Client: What surface does this minibinder cover on its target, the molecular chaperone DnaJ?

Consultant: It lies across several strands and the loops around them, where exposed aromatic side chains are mixed with charged ones. Structures and outcomes alike come from computed predictions, with nothing measured in a laboratory.

Client: These are the sequences.

Target: MAYFSQEMKKAIAPKIKEICKKYDVKASLGVRHHSEVVLNIASGAIDFIANANEVMKNDPYAAADAREVKHNINVNQYHYEKHFSDKALDFLKEVLTVLNTGNYDKSDIQTDYFNVGFYVDVNIGKWDKPYVVTKK

Starting binder: MKFEDLSPEEKAKVIKKYEEKMKEFKEAMDDIKNSMGNPDLALEKLLQFKMKEQKMGVNYNRYGQTETLMKLEDEILKRLQ

Predicted structure:
């Protein structure tokens, strides 16, 4: 059964704060229902939205109705390297490595078998609170 | 290369895949909503659906799905308080 505690959050919080300071990004770290670690990225020097939209425009197989994102992104932790580049990618790599401290994934999605240490959720902005670029 | 540069056959495949994904998304949301009498089960279904789709390469942000998922998770979490 997936498990992530306030104690586990406290253990990784210093490294998350260090990375956020390094990239000039403001984020909050949380626990949802003792099973999920959440990083909510509210603002910062990196324009994640513009970066992700540029990466999408250069993908020749983007879906026909794929739209530019405007306000927020729920990061795909398994394929984010295909969705971001440059400093946005570097930041996400660093935080995802730390967020997955002590995690495991023994799941087999083809048979609907799910077995993870805990769930990881990374949000750039929220649907009702857009991400804010703090420079320029 | 953009969608409009694709052959008619390639365009048809892209549209069909999109329609299948939208149908799968709707079915999953309905199943989760029908489980709200047991919020622990509903949350588990939602988190498993998100993980499965992300592993398959789905980018929710391009299809308006992110808002639907976030709102539903928030509703489930309220019931678990």
């Amino acid at each position: 059964m997936a498990y992530f505690s306030q104690e586990m959050k406290k253990a990784i919080a210093p490294k998350i704060k260090e990375i956020c300071k390094k990239y000039d990004v403001k984020a909050s770290l949380g626990v949802r229902h003792h099973s999920e670690v959440v990083l909510n990225i509210a603002s910062g020097a990196i324009d994640f939205i513009a970066n992700a939209n540029e990466v999408m425009k250069n993908d020749p197989y983007a879906a026909a109705d794929a739209r530019e994102v405007k306000h927020n992104i729920n990061v795909n932790q398994y394929h984010y390297e295909k969705h971001f580049s440059d400093k946005a990618l570097d930041f996400l790599k660093e935080v995802l490595t730390v967020l997955n401290t002590g995690n495991y994934d023994k799941s087999d999605i083809q048979t609907d078998y799910f077995n993870v240490g805990f769930y990881v959720d990374v949000n750039i902005g929220k649907w009702d609170k857009p991400y804010v670029v703090t420079k320029k | 290369m953009k969608f409009e540069d694709l052959s008619p056959e390639e365009k048809a495949k892209v549209i069909k895949k999109y329609e299948e994904k939208m149908k799968e998304f709707k079915e999953a949301m309905d199943d989760i909503k029908n489980s709200m009498g047991n919020p622990d089960l509903a949350l588990e279904k939602l988190l498993q659906f998100k993980m499965k789709e992300q592993k398959m390469g789905v980018n929710y942000n391009r299809y308006g799905q992110t808002e639907t998922l976030m709102k539903l998770e928030d509703e489930i979490l309220k019931r678990l308080q």

How do they fit together?

Consultant: The binder's second helix runs over the target's Y78, I109, F114 and Y119. The loop after it meets target M56 and N74, and the third helix reaches W127, R32 and H33. Replacements are always in the binder, and the partners I name for them belong to the target. Each variant is compared with the reference, the best design so far.

Client: Take M51I. Binder M51 nestles among target Y78, F114, V116 and Y119.

Consultant: It is predicted to be tolerated. Isoleucine keeps F114 and Y119 but gives up Y78 and V116, so a shorter hydrophobic side chain apparently suffices. The starting design remains the reference.

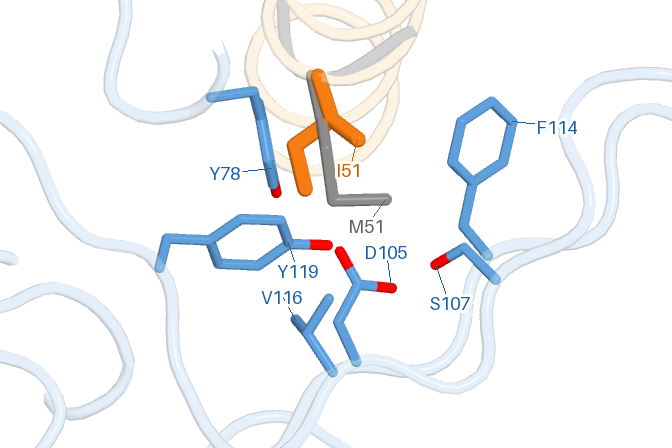
M51I near target Y78, F114, V116 and Y119, with the old side chain gray, the new one orange and target residues blue. Only one of the repeated predictions is pictured each time, with dashes for its possible hydrogen bonds; some don't hold up in repeat predictions, and the text doesn't count them.

Client: What about R62A? This loop arginine hydrogen-bonds to target N53 and the backbones of A52 and R67, and rests against M56, A66 and V69.

Consultant: Predicted affinity holds steady. Alanine retains only the contact with target M56, which suggests that the arginine's elaborate network contributes little overall.

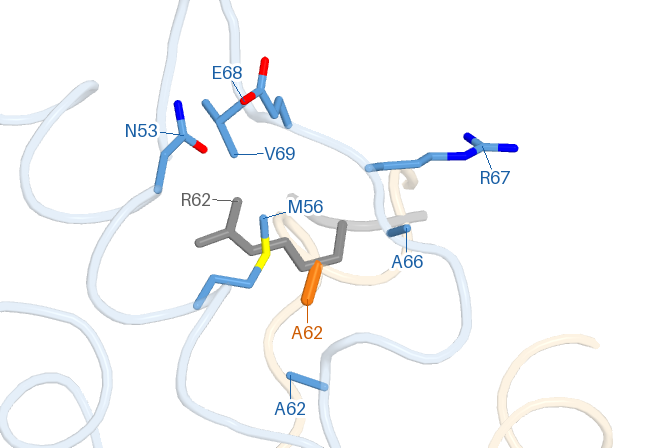
R62A beside target N53, M56, A66, R67 and V69.

Client: And E44Q/E67Y? Binder E44 grazes target Y119, while E67 lies against W127.

Consultant: The pair comes out level in the prediction. Q44 has no lasting partner, Y67 stays on W127, and binder D74 gains a hydrogen bond to that tryptophan. Neither negative charge seems necessary.

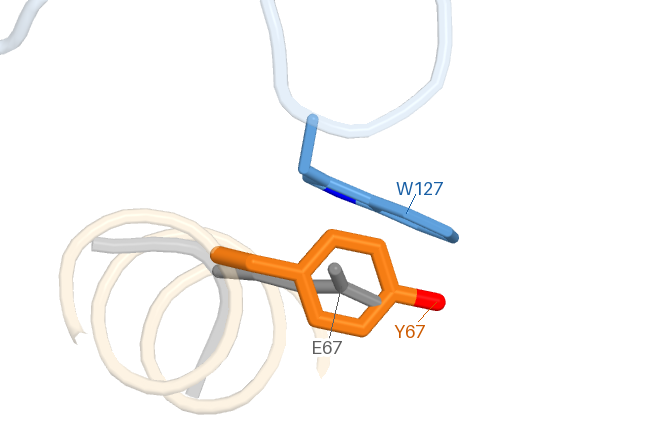
E67Y next to target W127.

Client: In the first helix, Y18 leans on target D65. What does Y18E do?

Consultant: The modelled interface is about as good as before. Glutamate leaves D65 and only brushes A63, so the tyrosine's contact is probably peripheral.

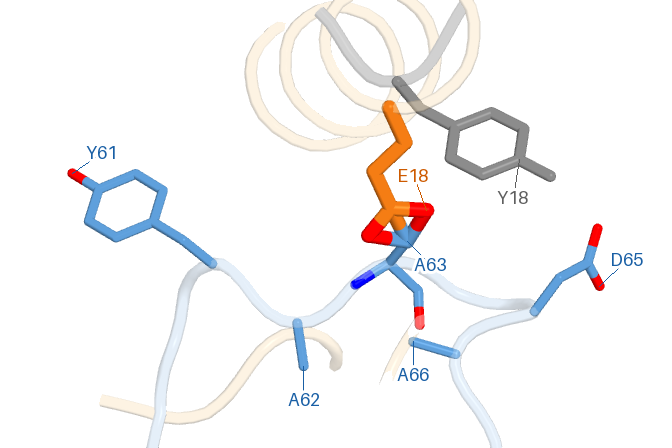
Y18E near target A63 and D65.

Client: Consider E67I/L77K. In the third helix, E67 touches target W127 and L77 touches R32.

Consultant: This variant underperforms in silico. I67 still meets W127, but K77 leaves R32 and hardly reaches H33, while binder M70 loses target K126. Trading leucine for a positive charge beside an arginine is a plausible cause, though neither replacement is tested alone.

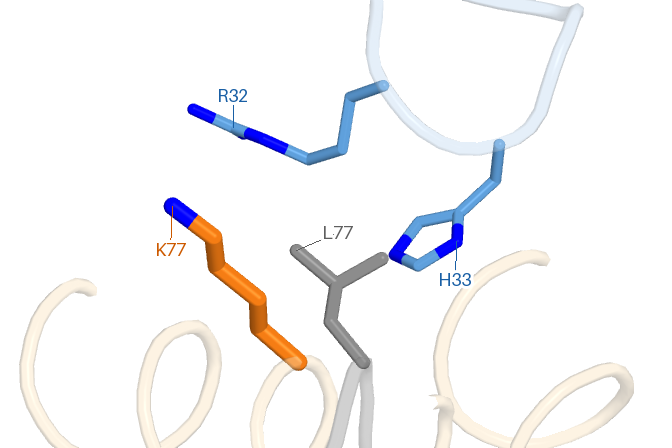
L77K beside target R32 and H33.

Client: How does F3I/R62H fare? Binder F3 sits on target A64, and R62 has its network around N53 and M56.

Consultant: Predicted affinity barely moves. I3 still covers A64. Histidine keeps target M56, A66, V69 and the R67 backbone, but drops the bonds to A52 and N53. That fits the alanine result, where those bonds also seem dispensable.

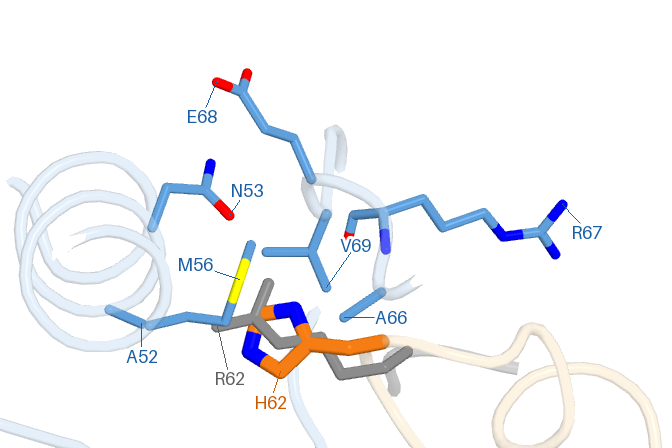
R62H among target A52, N53, M56, A66, R67 and V69.

Client: In the same loop, N59 contacts target H83 and Y63 contacts D65. What happens with N59T/Y63N?

Consultant: Both together are predicted to be tolerated. T59 shifts to target M56, and N63 stays on D65, adding a backbone hydrogen bond. The loop appears able to exchange one small contact for another.

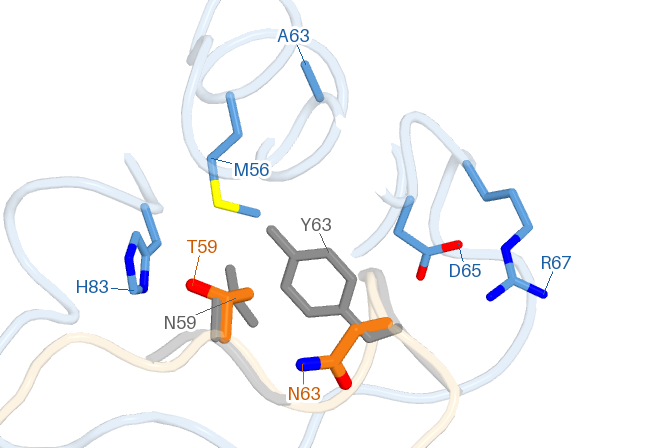
N59T/Y63N near target M56, D65 and H83.

Client: What of M70Q? The methionine lies against target K126 and W127.

Consultant: The modelled interface improves, and this variant becomes the reference. Glutamine preserves both contacts and adds hydrogen bonds to target N123 and the W127 backbone. It has roughly methionine's reach but ends in an amide, which probably lets it satisfy polar groups that methionine could only cover.

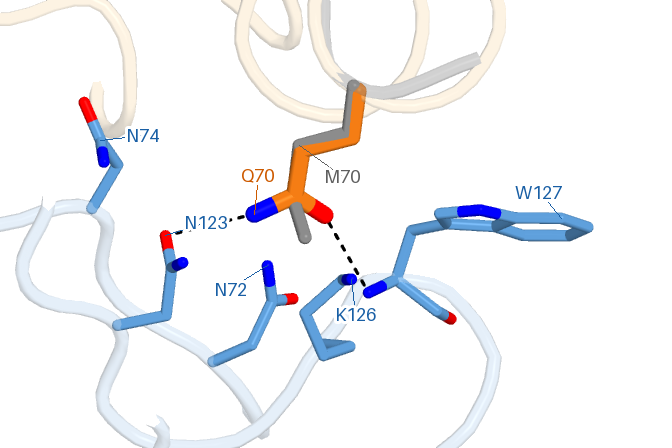
M70Q with target N123, K126 and W127.

Client: With Q70 in place, what about M56K? The binder's own M56 only skims target H79 and I109.

Consultant: It ties with the reference in silico. Lysine skims the same residues, so this position likely sits far enough toward the edge to accept a charge.

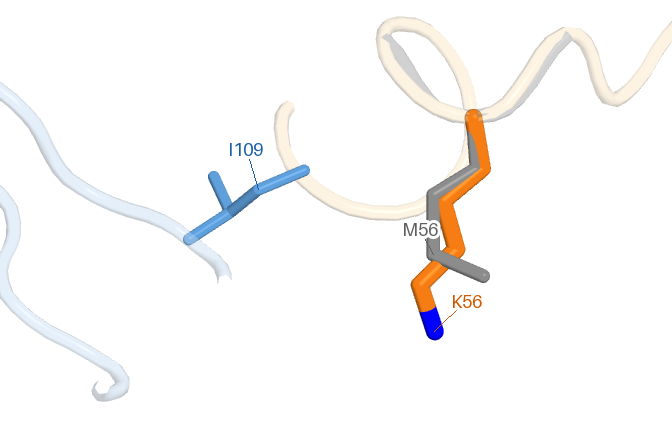
M56K near target I109.

Client: Take L47Y/Q70Y. Binder L47 rests on target Y119, and Q70 bonds to N123 and the W127 backbone while touching K126.

Consultant: Predicted affinity falls. Y47 keeps Y119 and hydrogen-bonds to E36. Y70 bonds to N74, D121 and N123, but abandons K126 and W127. Losing that grip may outweigh the new bonds, or the ring at 47 may fit poorly; the pair cannot separate these explanations.

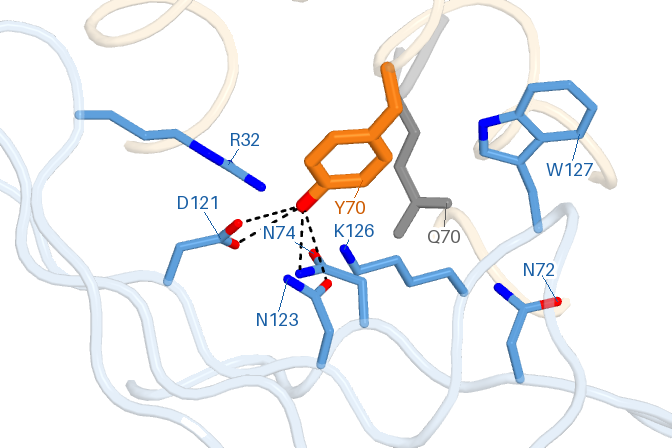
Q70Y among target N74, D121, N123, K126 and W127.

Client: And N59D/E73Y? Binder N59 touches target H83. E73 forms a salt bridge with R32, close to the acidic E36 and D121.

Consultant: They leave predicted affinity essentially unchanged. D59 remains on H83, while Y73 lies against R32 and hydrogen-bonds to E36. Relief from the nearby like charges may offset the lost salt bridge.

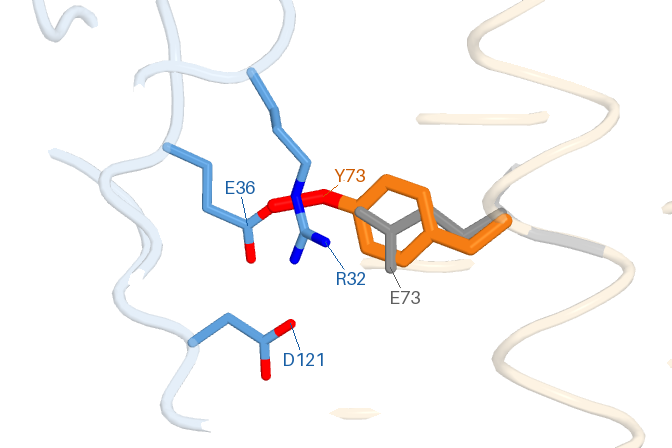
E73Y beside target R32, E36 and D121.

Client: What about Y18H/K52Y? In this reference, Y18 hydrogen-bonds to target R67, and K52 covers I109 and F114 while pairing with D112.

Consultant: The variant comes out neither ahead nor behind in the prediction. H18 settles on target D65. Y52 keeps I109 and F114 without the salt bridge, suggesting that covering those hydrophobic residues matters more here than charge.

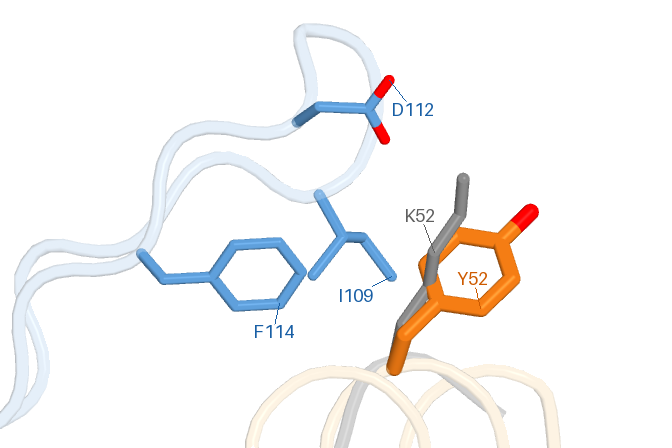
K52Y with target I109, D112 and F114.

Client: How does K50Y/K55W do? Binder K50 pairs with target D121. K55 pairs with D105, lies along Y78 and I109, and makes a backbone hydrogen bond to H79.

Consultant: It is predicted to be severely damaging. The binder no longer has a reliable modelled position, so I cannot describe new contacts. Removing both lysines from their acidic partners while adding bulky rings could explain it, but their separate shares are unknown.

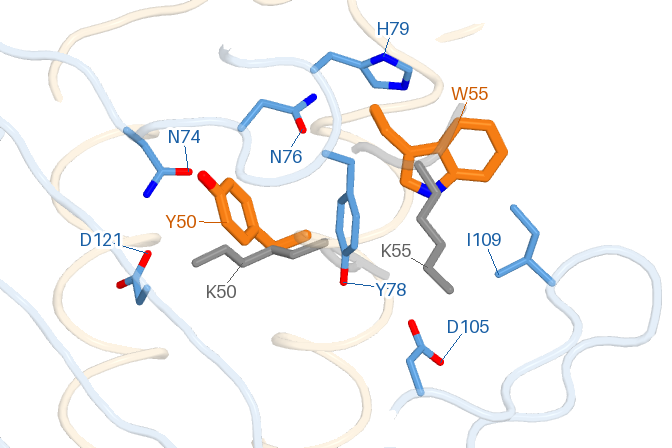
K50Y/K55W laid onto the earlier design's pose, near target Y78, H79, D105, I109 and D121.

Client: Consider R62A/Y63P. Binder R62 still has its contacts around target N53 and M56, and Y63 now just brushes A63 and D65.

Consultant: The modelled interface holds its ground. Alanine at 62 makes no persistent contact, and P63 meets target R67. Even proline, which restricts the backbone, is accommodated, so this stretch seems to ask little of its side chains.

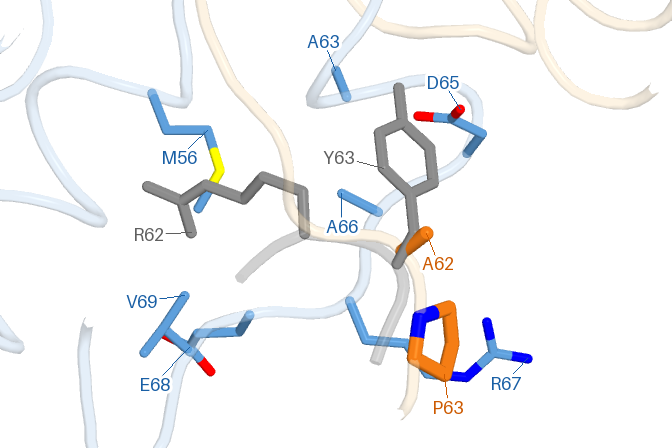
R62A/Y63P near target M56, A63, D65 and R67.

Client: And D40E/Y60T? Binder D40 hydrogen-bonds to target H33, while Y60 has no regular partner.

Consultant: This pair outperforms the reference in silico and takes its place. E40 rests against H33 without the hydrogen bond, and T60 lightly touches N74. Elsewhere, binder L6 gains target P60, and Y18 moves from R67 to D65. These small shifts do not clearly explain the gain, and neither replacement can be credited alone.

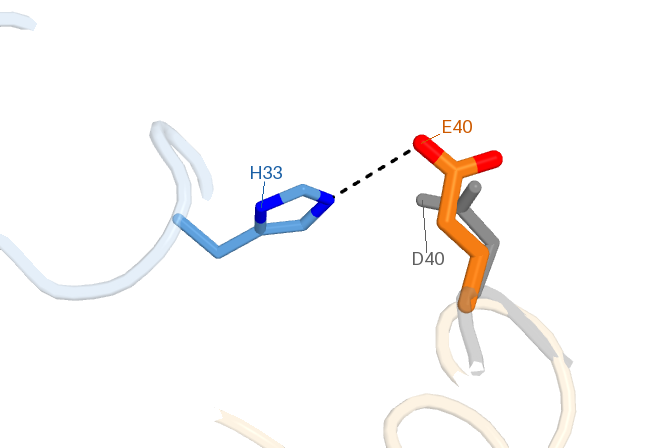
D40E next to target H33.

Client: On that background, what does K2S/M51I do? Binder K2 grazes target P60, and M51 contacts Y78, F114, V116 and Y119.

Consultant: Predicted affinity stays about the same. S2 is only loosely near target K57 and P60. Isoleucine again loses Y78, this time keeping the others, which supports the idea that either hydrophobic residue serves.

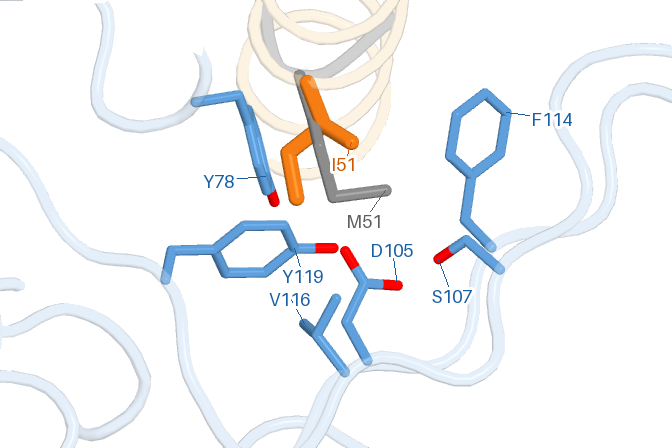
M51I among target Y78, F114, V116 and Y119.

Client: What about K2S/R62A? K2 again grazes target P60, and R62 now holds just M56 and the A52 backbone.

Consultant: The combination is predicted to be tolerated. Serine stays at the fringe, and alanine makes only glancing contact with target M56, A63 and R67. The arginine looks optional in this background too.

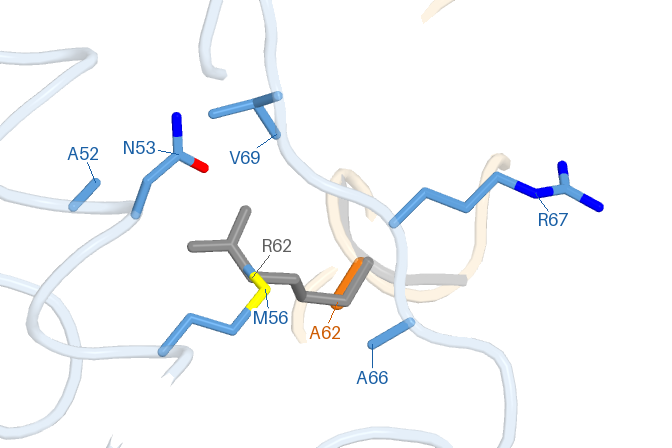
R62A near target A52, M56 and R67.

Client: Take K71D. That lysine lies against target W127.

Consultant: It comes out behind in the prediction. Aspartate hydrogen-bonds to W127 but no longer lies against it, and binder D74 loses its salt bridge with target K126. Lysine's long chain and positive charge probably suit an aromatic ring better than a short acid does.

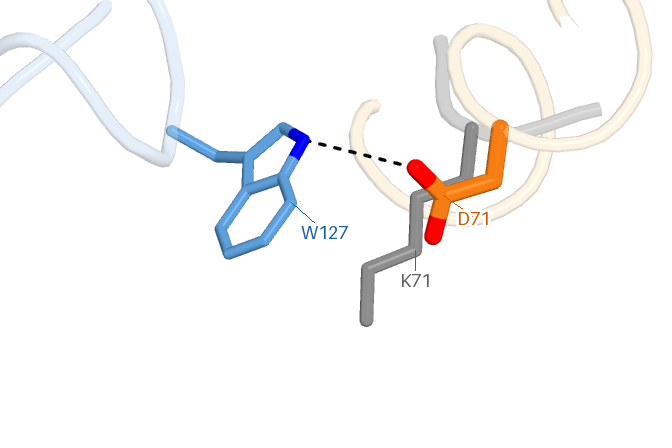
K71D beside target W127.

Client: And L47G/K55Y? Binder L47 sits on target Y119, and K55 has its D105 salt bridge alongside contacts with Y78, H79 and I109.

Consultant: The modelled interface deteriorates sharply. Glycine all but loses Y119. Y55 keeps Y78, H79 and I109 and adds F114, but has no salt bridge. Binder M51 also slips off target V116, and K52 off I109. Lost hydrophobic cover, a helix loosened by glycine and the missing charge could each contribute.

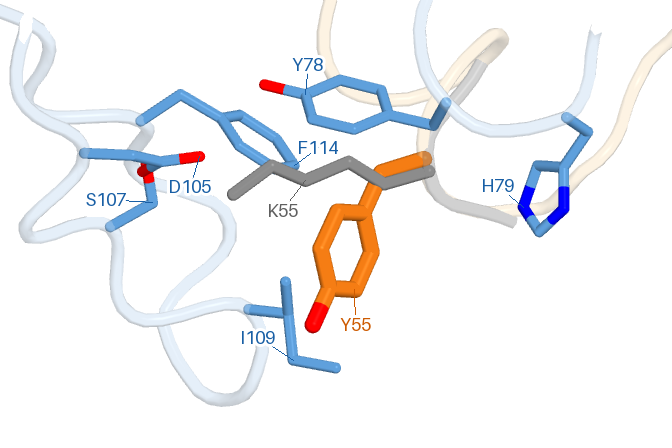
K55Y with target Y78, H79, D105, I109 and F114.

Client: Which design is best overall?

Consultant: The one carrying D40E/Y60T/M70Q. It comes out far ahead of the start in the prediction, with a confidently modelled interface.

Final binder: MKFEDLSPEEKAKVIKKYEEKMKEFKEAMDDIKNSMGNPELALEKLLQFKMKEQKMGVNTNRYGQTETLQKLEDEILKRLQ

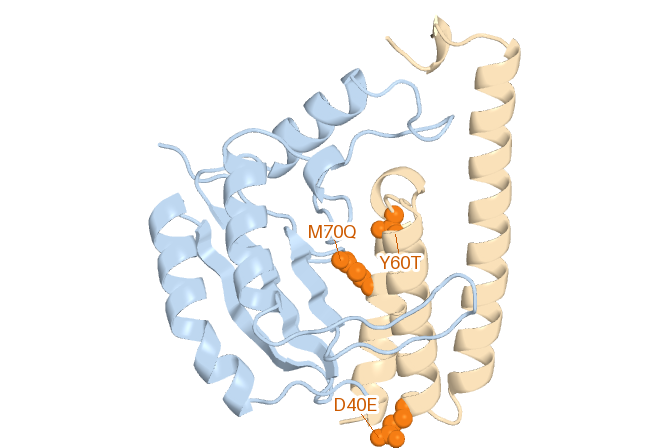
The final complex, with the target pale blue, the binder pale orange and side chains that differ from the start as orange spheres.

Client: So what does this target want from a binder?

Consultant: The predictions favor a second helix that covers the hydrophobic patch around target Y78, I109, F114 and Y119. That means leucine at binder 47, methionine or isoleucine at 51, and lysine or tyrosine at 52. They also favor keeping lysines at 50 and 55, opposite target D121 and D105. Both of the largest setbacks replace K55 with an aromatic residue, although each includes another replacement.

On the third helix, the clearest preferences are glutamine at 70, bonding to target N123 and W127, and lysine at 71, lying against W127. Leucine at 77 is worth keeping beside target R32. E40 and T60 are favored as a pair, while binder positions 2, 18, 56, 59, 62 and 63 accept the alternatives tried.

The predictions argue against aspartate at 71 and, less certainly because they come in pairs, against glycine at 47, lysine at 77 and bulky rings at 47, 50, 55 or 70. They favor new hydrogen bonds that preserve the existing packing, as Q70's do, over bonds gained at its expense.